# Mutating a nanobody against a bacterial YdhG-like protein

The target is a bacterial YdhG-like domain-containing protein: MAEDVESLLAGVTPPERQTDARAVAALMGRVSGEPAAPWGSMIGFGRYRYRYESGREGEAFRIGFAPRKSELVLYLLDDFARRDEMLARLGKHRTGKSCLYVKRLADVDAGVLEQLVAASWRHMAEKYPT

The starting nanobody, numbered sequentially along its chain: EVQLVESGGGVVQPGGSLRLSCAASGFTLAEYSAYWYRQAAGIERELIARIRFGESVYYVDSVKGRFTISRDNSENTMYLQMNSLRAEDTGLYYCAAGDFGFDDDDEPEYWGQGTLVTVSS

Modelled complex:
């Protein structure tokens, strides 16, 4: 794990959020096969390029998360098959656009969470092959 | 409940300055992307400035060097300092906020009501 990512994780409070953040990082690392990398306050896995309608280019991670003050935010695509069925089995959560909010990992089914992360990872490869 | 409230708009002469404020409640602004948009009559809103954690500040070319976006995290507030104002800067100014989104989707989740800036002689 990169030193910058370790510094970010070591600074996460309270201790239970740090424990959960480390578990999410391990999960995303397993699913993606990519090293964790810092993206500001976010931790991301993989990389893709995109172009704004203006012609300006950007980069982003393919999956990632942020340990926020009140909850974990997982950044997953929201348009892959069977997502709603998986969310119905997940446990306590909230959703936003491409955001899955989880207060504690103990509130969710670990297997279903891994399914969601894996589905998003695969869907990213379909949307952004390179 | 998330709220964004703009203030500081008004009437100024060309060459003048204004400082807009955007107070956030219901979330920690420093953890989210924060935006200023403006809308002239009959035109779609345009992104004019953006501040994100860990990234360089973005400005549209027409305001670069004249406008400065900043944040005061202790007050959970963002600002837009507008200098050397011109008539074409007249419009309704919105602050907005959103979490990270994939692709170049730059439509923020949360919007203020807008504050009017009029630049006229």
């Amino acid at each position: 794990m990169a030193e910058d990512v370790e510094s970010l994780l070591a600074g996460v409070t309270p201790p239970e959020r740090q424990t959960d953040a480390r578990a999410v990082a391990a999960l995303m690392g397993r699913v993606s096969g990519e090293p964790a990398a810092p993206w500001g306050s976010m931790i991301g896995f993989g990389r893709y390029r995109y172009r704004y309608e203006s012609g300006r280019e950007g980069e982003a991670f393919r999956i990632g998360f942020a340990p926020r003050k009140s909850e974990l935010v997982l950044y997953l695509l929201d348009d892959f098959a069977r997502r709603d069925e998986m969310l119905a089995r997940l446990g306590k959560h909230r959703t936003g656009k491409s955001c899955l909010y989880v207060k504690r990992l103990a509130d969710v089914d670990a297997g279903v969470l891994e399914q969601l992360v894996a589905a998003s990872w695969r869907h990213m490869a379909e949307k952004y092959p390179t | 409940e998330v709220q964004l409230v703009e203030s500081g708009g008004g009437v100024v002469q060309p060459g003048g300055s204004l400082r807009l404020s955007c107070a956030a409640s219901g979330f920690t602004l420093a953890e989210y992307s924060a935006y200023w948009y403006r809308q002239a009559a009959g035109i779609e809103r345009e992104l004019i400035a953006r501040i994100r954690f860990g990234e360089s500040v973005y400005y549209v070319d027409s305001v670069k060097g004249r406008f400065t976006i900043s944040r005061d995290n202790s007050e959970n507030t963002m600002y837009l300092q507008m200098n050397s104002l011109r008539a074409e800067d007249t419009g309704l100014y919105y602050c907005a906020a959103g979490d990270f989104g994939f692709d170049d989707d730059d439509e923020p989740e949360y919007w203020g009501q807008g504050t009017l800036v009029t630049v006229s002689s």

Every structure and binding outcome described here is computed rather than measured.

## 1. T28R+R50K

Binder Thr28 in CDR1 grazes target Lys69, while binder Arg50 in CDR2 sits near another positive charge, target Arg56. For the T28R+R50K variant, predicted binding improves, and it becomes the parent sequence on which further mutations are made.

Neither new side chain holds a steady contact. Elsewhere, binder Arg52 gains a hydrogen bond to target Tyr50, and binder Asp103 engages target Tyr48 and Tyr128. Reduced repulsion or a resettling of the loops may help, but neither mutation can be credited alone.

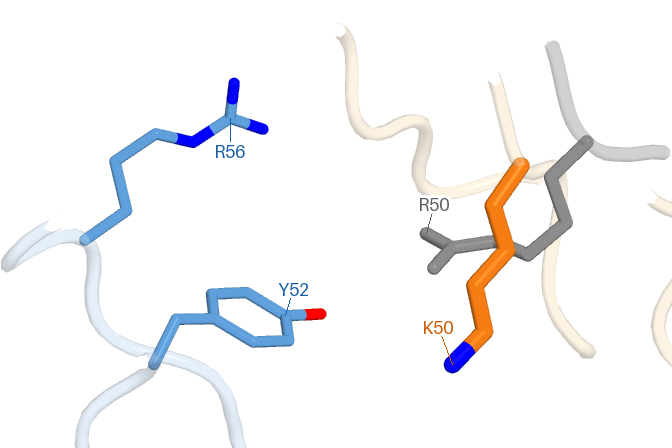
R50K is shown with the old side chain in gray, the new one in orange, and target Tyr52 and Arg56 in blue. Throughout, dashed lines are the polar contacts of just the one model drawn; a bond that most other predictions lack is treated as absent in the text.

## 2. G101F

Binder Gly101 in CDR3 has no lasting contact with the target. Swap in G101F and the nanobody ends up a far weaker predicted binder, so the parent sequence stays.

No reliable pose emerges. A bulky ring probably does not fit between binder Phe100 and Phe102, which both lie against the target.

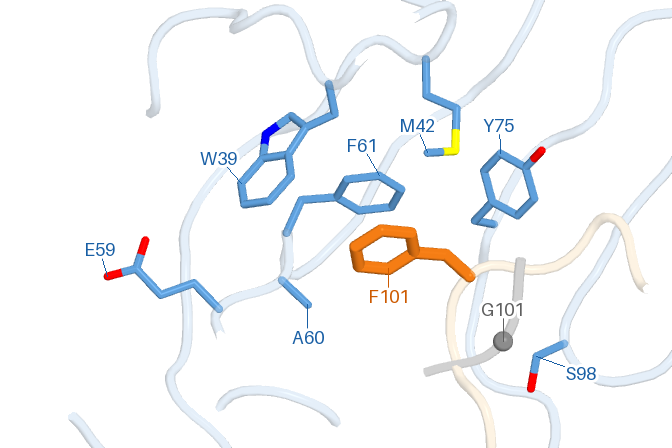
G101F is shown with target residues including Trp39, Met42, Phe61 and Tyr75.

## 3. K50R+D99E

Binder Lys50 makes no steady contact. Binder Asp99 in CDR3 forms a salt bridge with target Arg68, hydrogen-bonds to target Tyr75, and rests against that ring and target Cys99. In the K50R+D99E variant, the modelled interaction is strengthened, and both mutations enter the parent sequence.

Glu99 keeps those contacts and also reaches target Val73 and Tyr101, plausibly through its extra methylene. The restored Arg50 lies against target Arg56, whose new salt bridges with binder Glu55 and Asp104 may offset the repulsion. The share of each mutation is unresolved.

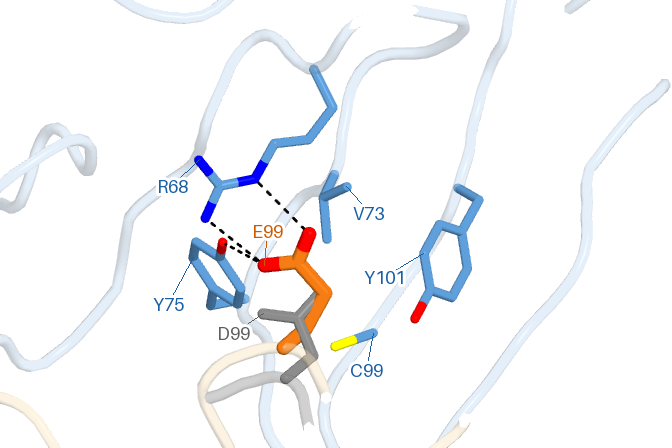
D99E is shown with target Arg68, Val73, Tyr75, Cys99 and Tyr101.

## 4. Y32D+D103M

Binder Tyr32 in CDR1 brushes target Arg68, and binder Asp103 in CDR3 forms a salt bridge with target Lys127. The Y32D+D103M variant is predicted to be a far worse binder than the parent sequence and is dropped.

Its placement on the target is uncertain. Methionine cannot keep the salt bridge, and losing the tyrosine ring may unsettle CDR1, so either mutation could be responsible.

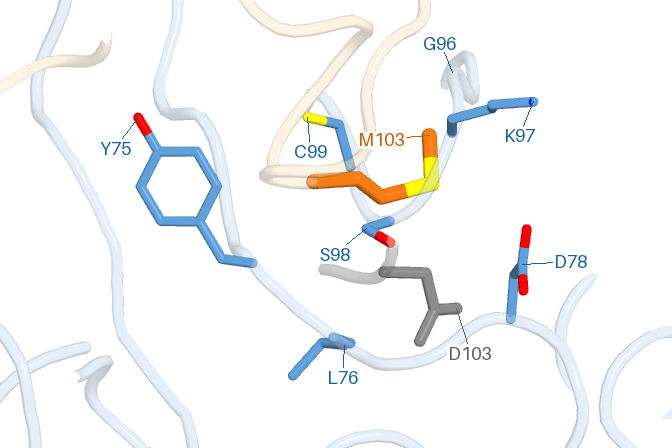
D103M is overlaid on the parent's pose, near target Tyr75, Asp78 and Lys97.

## 5. G54P+E99D

Binder Gly54 in CDR2 shares a backbone hydrogen bond with target Glu59, while binder Glu99 contacts target Arg68, Val73, Tyr75, Cys99 and Tyr101. For the G54P+E99D variant, computed binding is far worse, and neither mutation is kept.

No dependable complex is predicted. Proline restricts the backbone and lacks an amide hydrogen, so it may distort CDR2. Aspartate was compatible with the starting interface, though its shorter reach could add to the loss.

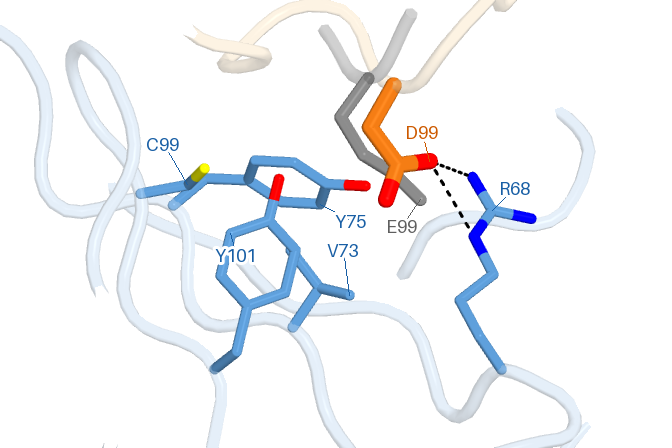
E99D is shown with target Arg68, Val73, Tyr75, Cys99 and Tyr101.

## 6. F102N+E109D

Binder Phe102 nestles among target Tyr48, Phe61, Tyr75, Leu76, Leu77 and Met124. Binder Glu109, also in CDR3, hydrogen-bonds to target Tyr101. Swap in F102N+E109D and the nanobody is expected to bind far more weakly, leaving the parent sequence unchanged.

The variant finds no convincing pose. A small, polar asparagine is probably a poor filling for this hydrophobic pocket, and shortening Glu109 may also cost its hydrogen bond.

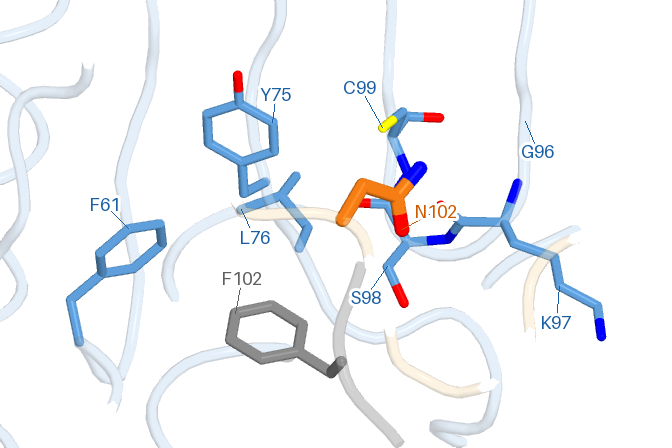
F102N is overlaid on the parent's pose, near target Phe61, Tyr75 and Leu76.

## 7. F53R+F102R

Binder Phe53 in CDR2 covers target Trp39, Gly40 and Met42, while binder Phe102 occupies its pocket. In the F53R+F102R variant, the predicted interaction is greatly weakened, and the pair is discarded.

The pose is too uncertain to read contacts from. Both mutations bring charge to largely nonpolar surfaces, where arginine would likely shed water with little in return.

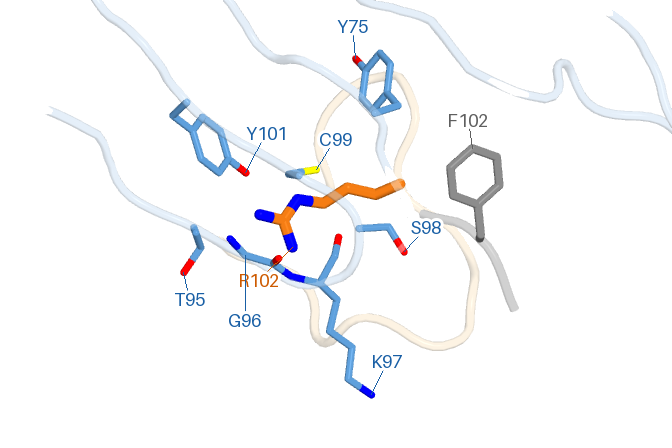
F102R is overlaid on the parent's pose, near target Tyr75, Lys97 and Tyr101.

## 8. E55L+G101K

Binder Glu55 in CDR2 hydrogen-bonds to target Tyr50 and pairs with target Arg56. Binder Gly101 now skims target Lys97 and Ser98. The E55L+G101K variant is modelled as a far worse binder than the parent sequence, which is retained.

No trustworthy pose results. Leucine cannot make the glutamate's polar contacts, and a long, positive lysine may crowd the loop or repel target Lys97.

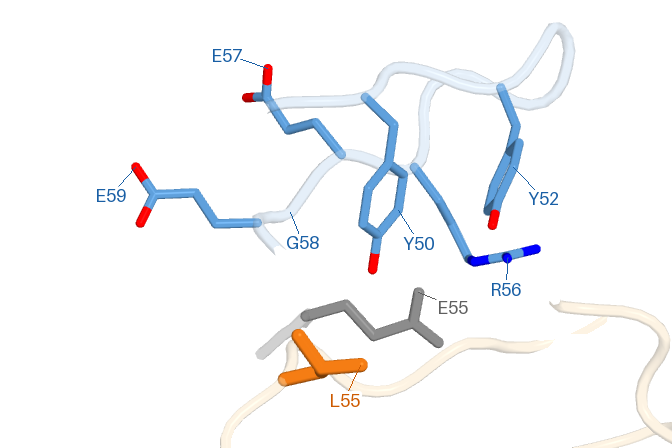
E55L is overlaid on the parent's pose, near target Tyr50, Tyr52 and Arg56.

## 9. F100V

Binder Phe100 in CDR3 lies across target Met42, Ala60, Phe61 and Tyr75. For the F100V variant, predicted binding is worse, so phenylalanine stays.

Val100 touches only target Met42, and binder Asp104 loses its salt bridge with target Arg56. Valine is hydrophobic too, but it appears too short to span this patch.

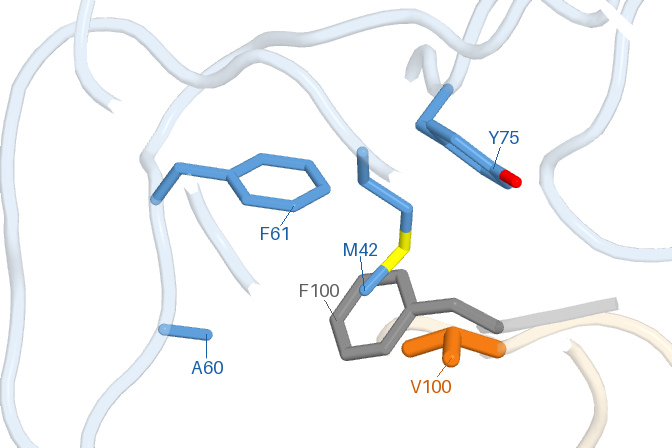
F100V is shown with target Met42, Ala60, Phe61 and Tyr75.

## 10. E55S+D104R

Binder Glu55 and Asp104 both form salt bridges with target Arg56, and they rest on target Tyr50 and Tyr52, respectively. Swap in E55S+D104R and the nanobody ends up a far weaker predicted binder, so neither mutation goes forward.

The variant cannot be placed with confidence. It removes both acidic partners of target Arg56 and adds a positive charge in CDR3, which plausibly turns attraction into repulsion.

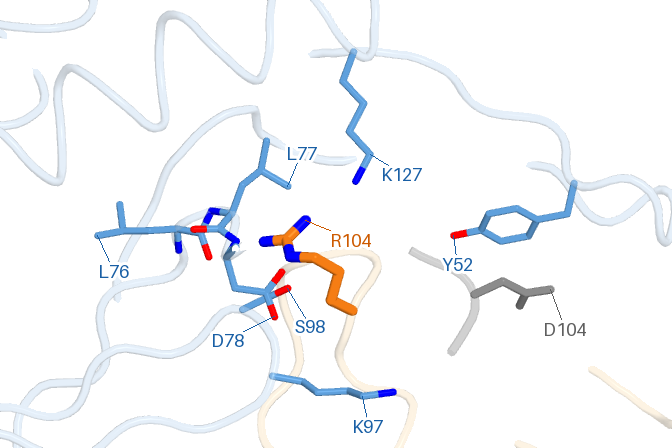
D104R is overlaid on the parent's pose, near target Tyr52, Asp78, Lys97 and Lys127.

## 11. G26R+R52K

Binder Gly26 in CDR1 lightly touches target Lys69, as binder Arg52 in CDR2 does target Tyr50. In the G26R+R52K variant, the computed interaction is greatly weakened, and the parent sequence stands.

No reliable pose is found, and such faint original contacts do not explain so large a loss.

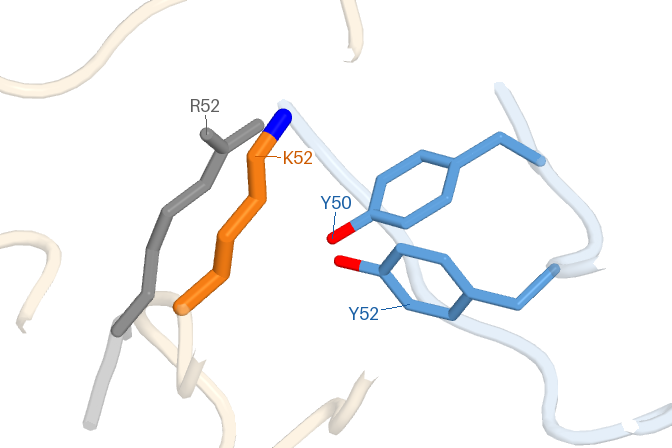
R52K is shown with target Tyr50 and Tyr52.

## 12. F102S

Besides filling the hydrophobic pocket, binder Phe102 makes a backbone hydrogen bond to target Ser98. The F102S variant is predicted to be a far worse binder than the parent sequence and is set aside.

The nanobody adopts a different pose, with Ser102 only grazing target Gly96, Lys97, Cys99 and Tyr101. Because this mutation comes alone, it points to the ring as an anchor for the whole binding mode.

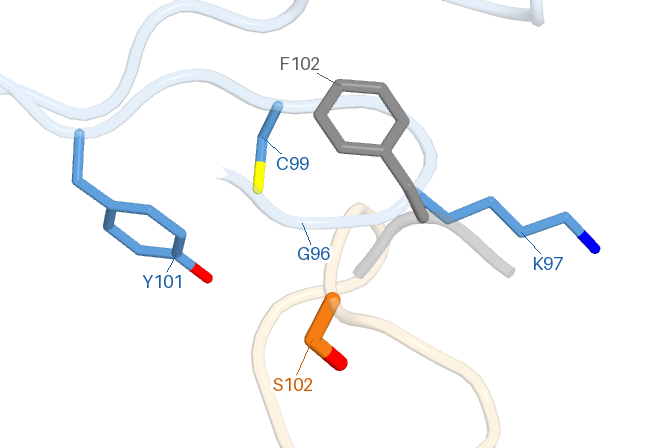
F102S is shown near target Gly96, Lys97, Cys99 and Tyr101, with the parent overlaid on the variant's pose.

## 13. E55Y+F102V

Binder Glu55 engages target Tyr50 and Arg56, and binder Phe102 sits among the pocket's aromatic and aliphatic side chains. For the E55Y+F102V variant, modelled binding is far worse, and both mutations are left behind.

The complex has no well-defined arrangement. Valine probably underfills the pocket, while tyrosine gives up a salt bridge, and the two effects cannot be separated.

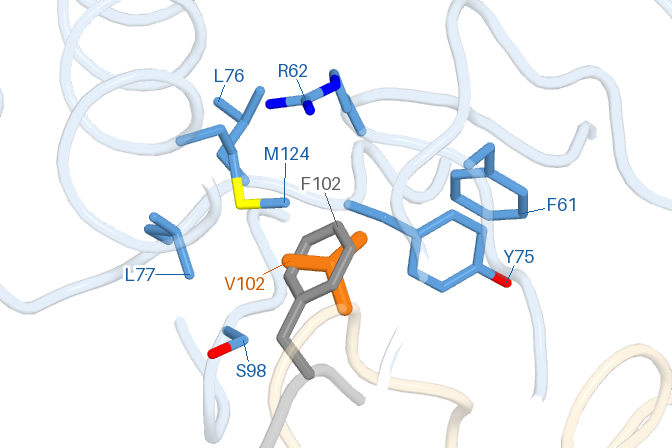
F102V is shown with target residues including Phe61, Tyr75, Leu77 and Met124.

## 14. F102Y

This mutation adds a hydroxyl to binder Phe102, whose neighbors include target Phe61, Leu77 and Met124. Swap in F102Y and the nanobody is expected to bind more weakly, so the parent sequence keeps phenylalanine.

Tyr102 stays in the pocket and hydrogen-bonds to the backbone of target Arg62 and Tyr75. However, it no longer contacts target Met124, and binder Glu55 loses its polar links to target Tyr50 and Arg56. The new bonds may not repay the cost of burying a hydroxyl.

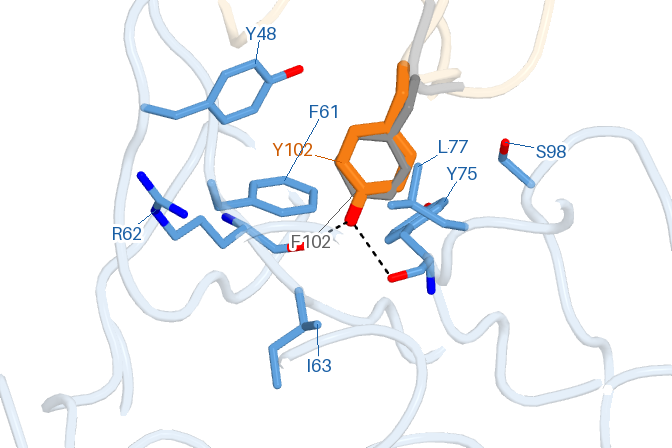
F102Y is shown with target residues including Tyr48, Phe61, Arg62 and Tyr75.

## 15. G101T

Binder Gly101 makes only glancing contact with target Lys97 and Ser98. In the G101T variant, the predicted interaction is greatly strengthened, and this becomes the parent sequence.

Thr101 rests against target Lys97. In CDR2, binder Arg50 and Arg52 gain hydrogen bonds to target Tyr50 as binder Glu55 loses its own. Binder Arg52 also reaches the backbone of target Glu59, and binder Arg50 no longer crowds target Arg56. A small, branched side chain may steady CDR3 in a space that seems too tight for phenylalanine.

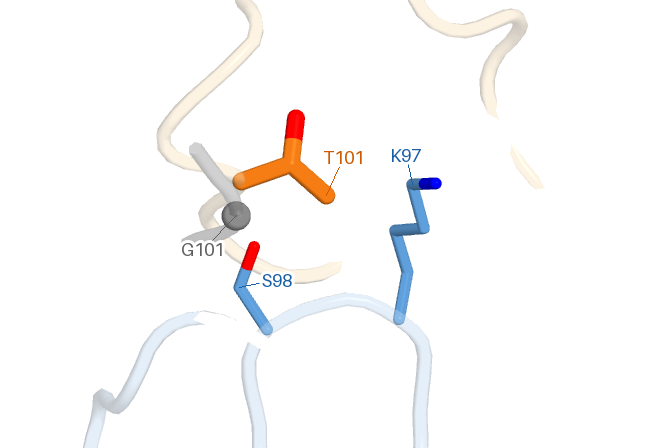
G101T is shown with target Lys97 and Ser98.

## 16. D103T

Binder Asp103 now only brushes target Tyr52, Lys97 and Tyr128. The D103T variant is computed to be a far worse binder than the parent sequence and is not kept.

Thr103 makes a backbone hydrogen bond to target Tyr52, and binder Glu99 shifts its hydrogen bond from target Tyr101 to Tyr75. These changes do not account for the size of the loss, although the negative charge may matter near the target's lysines.

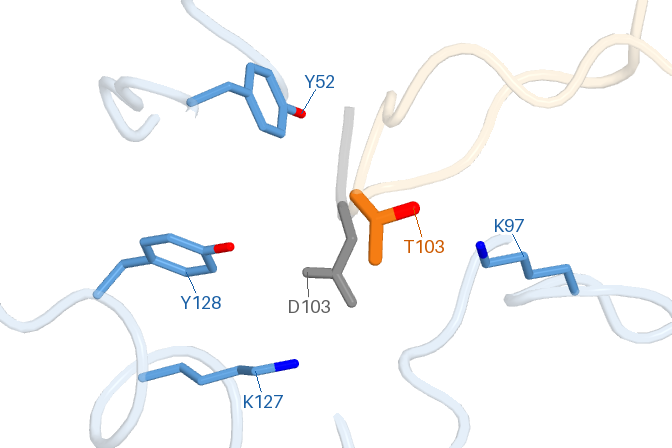
D103T is shown with target Tyr52, Lys97, Lys127 and Tyr128.

## 17. E99D+F102Y

Binder Glu99 pairs with target Arg68 and contacts target Cys99 and Tyr101, while binder Phe102 fills the pocket. For the E99D+F102Y variant, predicted binding is far worse, and the parent sequence remains.

Asp99 keeps the salt bridge but trades target Cys99 and Tyr101 for Tyr75. Binder Tyr102 again bonds to the pocket's backbone, while binder Arg50 and Arg52 lose hydrogen bonds. The drop exceeds that for F102Y alone, suggesting that the shorter acid contributes, though the two variants have different parents.

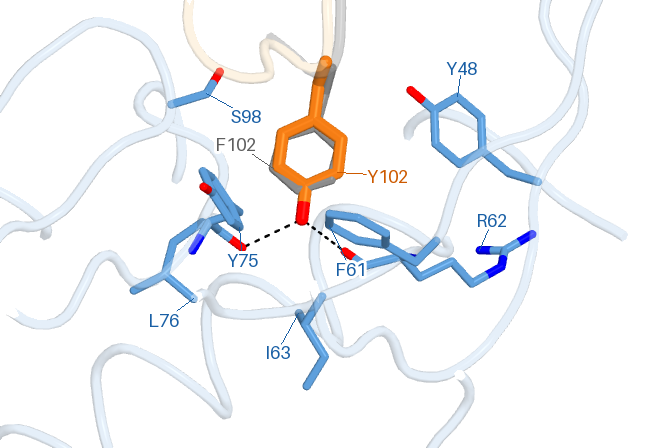
F102Y is shown with target residues including Phe61, Arg62, Tyr75 and Leu76.

## 18. Y58R

Binder Tyr58 in CDR2 lies along target Gly55, Arg56 and Glu57. Swap in Y58R and the nanobody ends up a weaker predicted binder, so tyrosine is retained.

Arg58 touches only target Glu57, and a new salt bridge between binder Asp106 and target Lys97 apparently does not compensate. A flat, neutral ring probably suits this stretch better than a positive charge beside target Arg56.

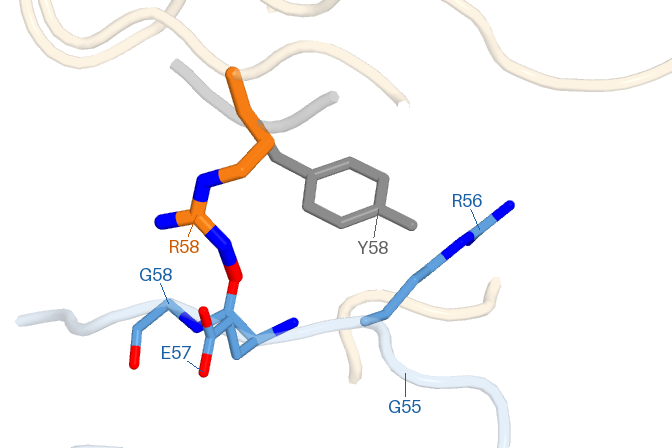
Y58R is shown with target Gly55, Arg56, Glu57 and Gly58.

## What this target wants from a binder

The best design is variant 15, which is predicted to bind far better than the starting nanobody. It carries T28R+D99E+G101T, with position 50 back at its original arginine.

Its sequence is: EVQLVESGGGVVQPGGSLRLSCAASGFRLAEYSAYWYRQAAGIERELIARIRFGESVYYVDSVKGRFTISRDNSENTMYLQMNSLRAEDTGLYYCAAGEFTFDDDDEPEYWGQGTLVTVSS

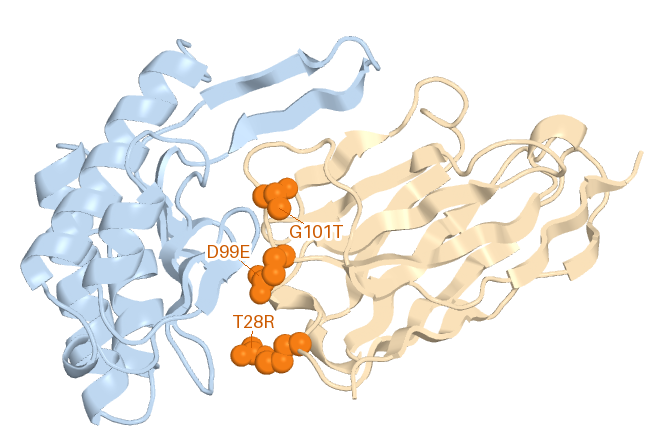
The final complex is shown with the target in pale blue, the binder in pale orange, and the side chains that differ from the start as orange spheres.

The predictions favor an interface centered on binder positions 99 to 102 in CDR3. Phenylalanine at 102 fills the hydrophobic pocket, and phenylalanine at 100 spans the adjacent patch. Between them, a compact threonine at 101 gives the clearest gain from a single mutation. Glutamate seems preferable to aspartate at 99, opposite target Arg68, although that exchange is never tested alone.

Around this core, the predictions favor keeping the binder's Asp103 and the ring of its Tyr58. Evidence from paired mutations is less certain, but it supports a hydrophobic Phe53, a hydrogen-bonding Arg52, a flexible Gly54, and acids at binder positions 55 and 104. Binder Arg28 makes no steady contact, and its value is unresolved.

The predictions disfavor smaller or more polar side chains at binder position 102, even tyrosine, as well as a short side chain at 100 and a bulky one at 101. They also suggest caution about removing acids or adding positive charge near target Arg56 and Lys97.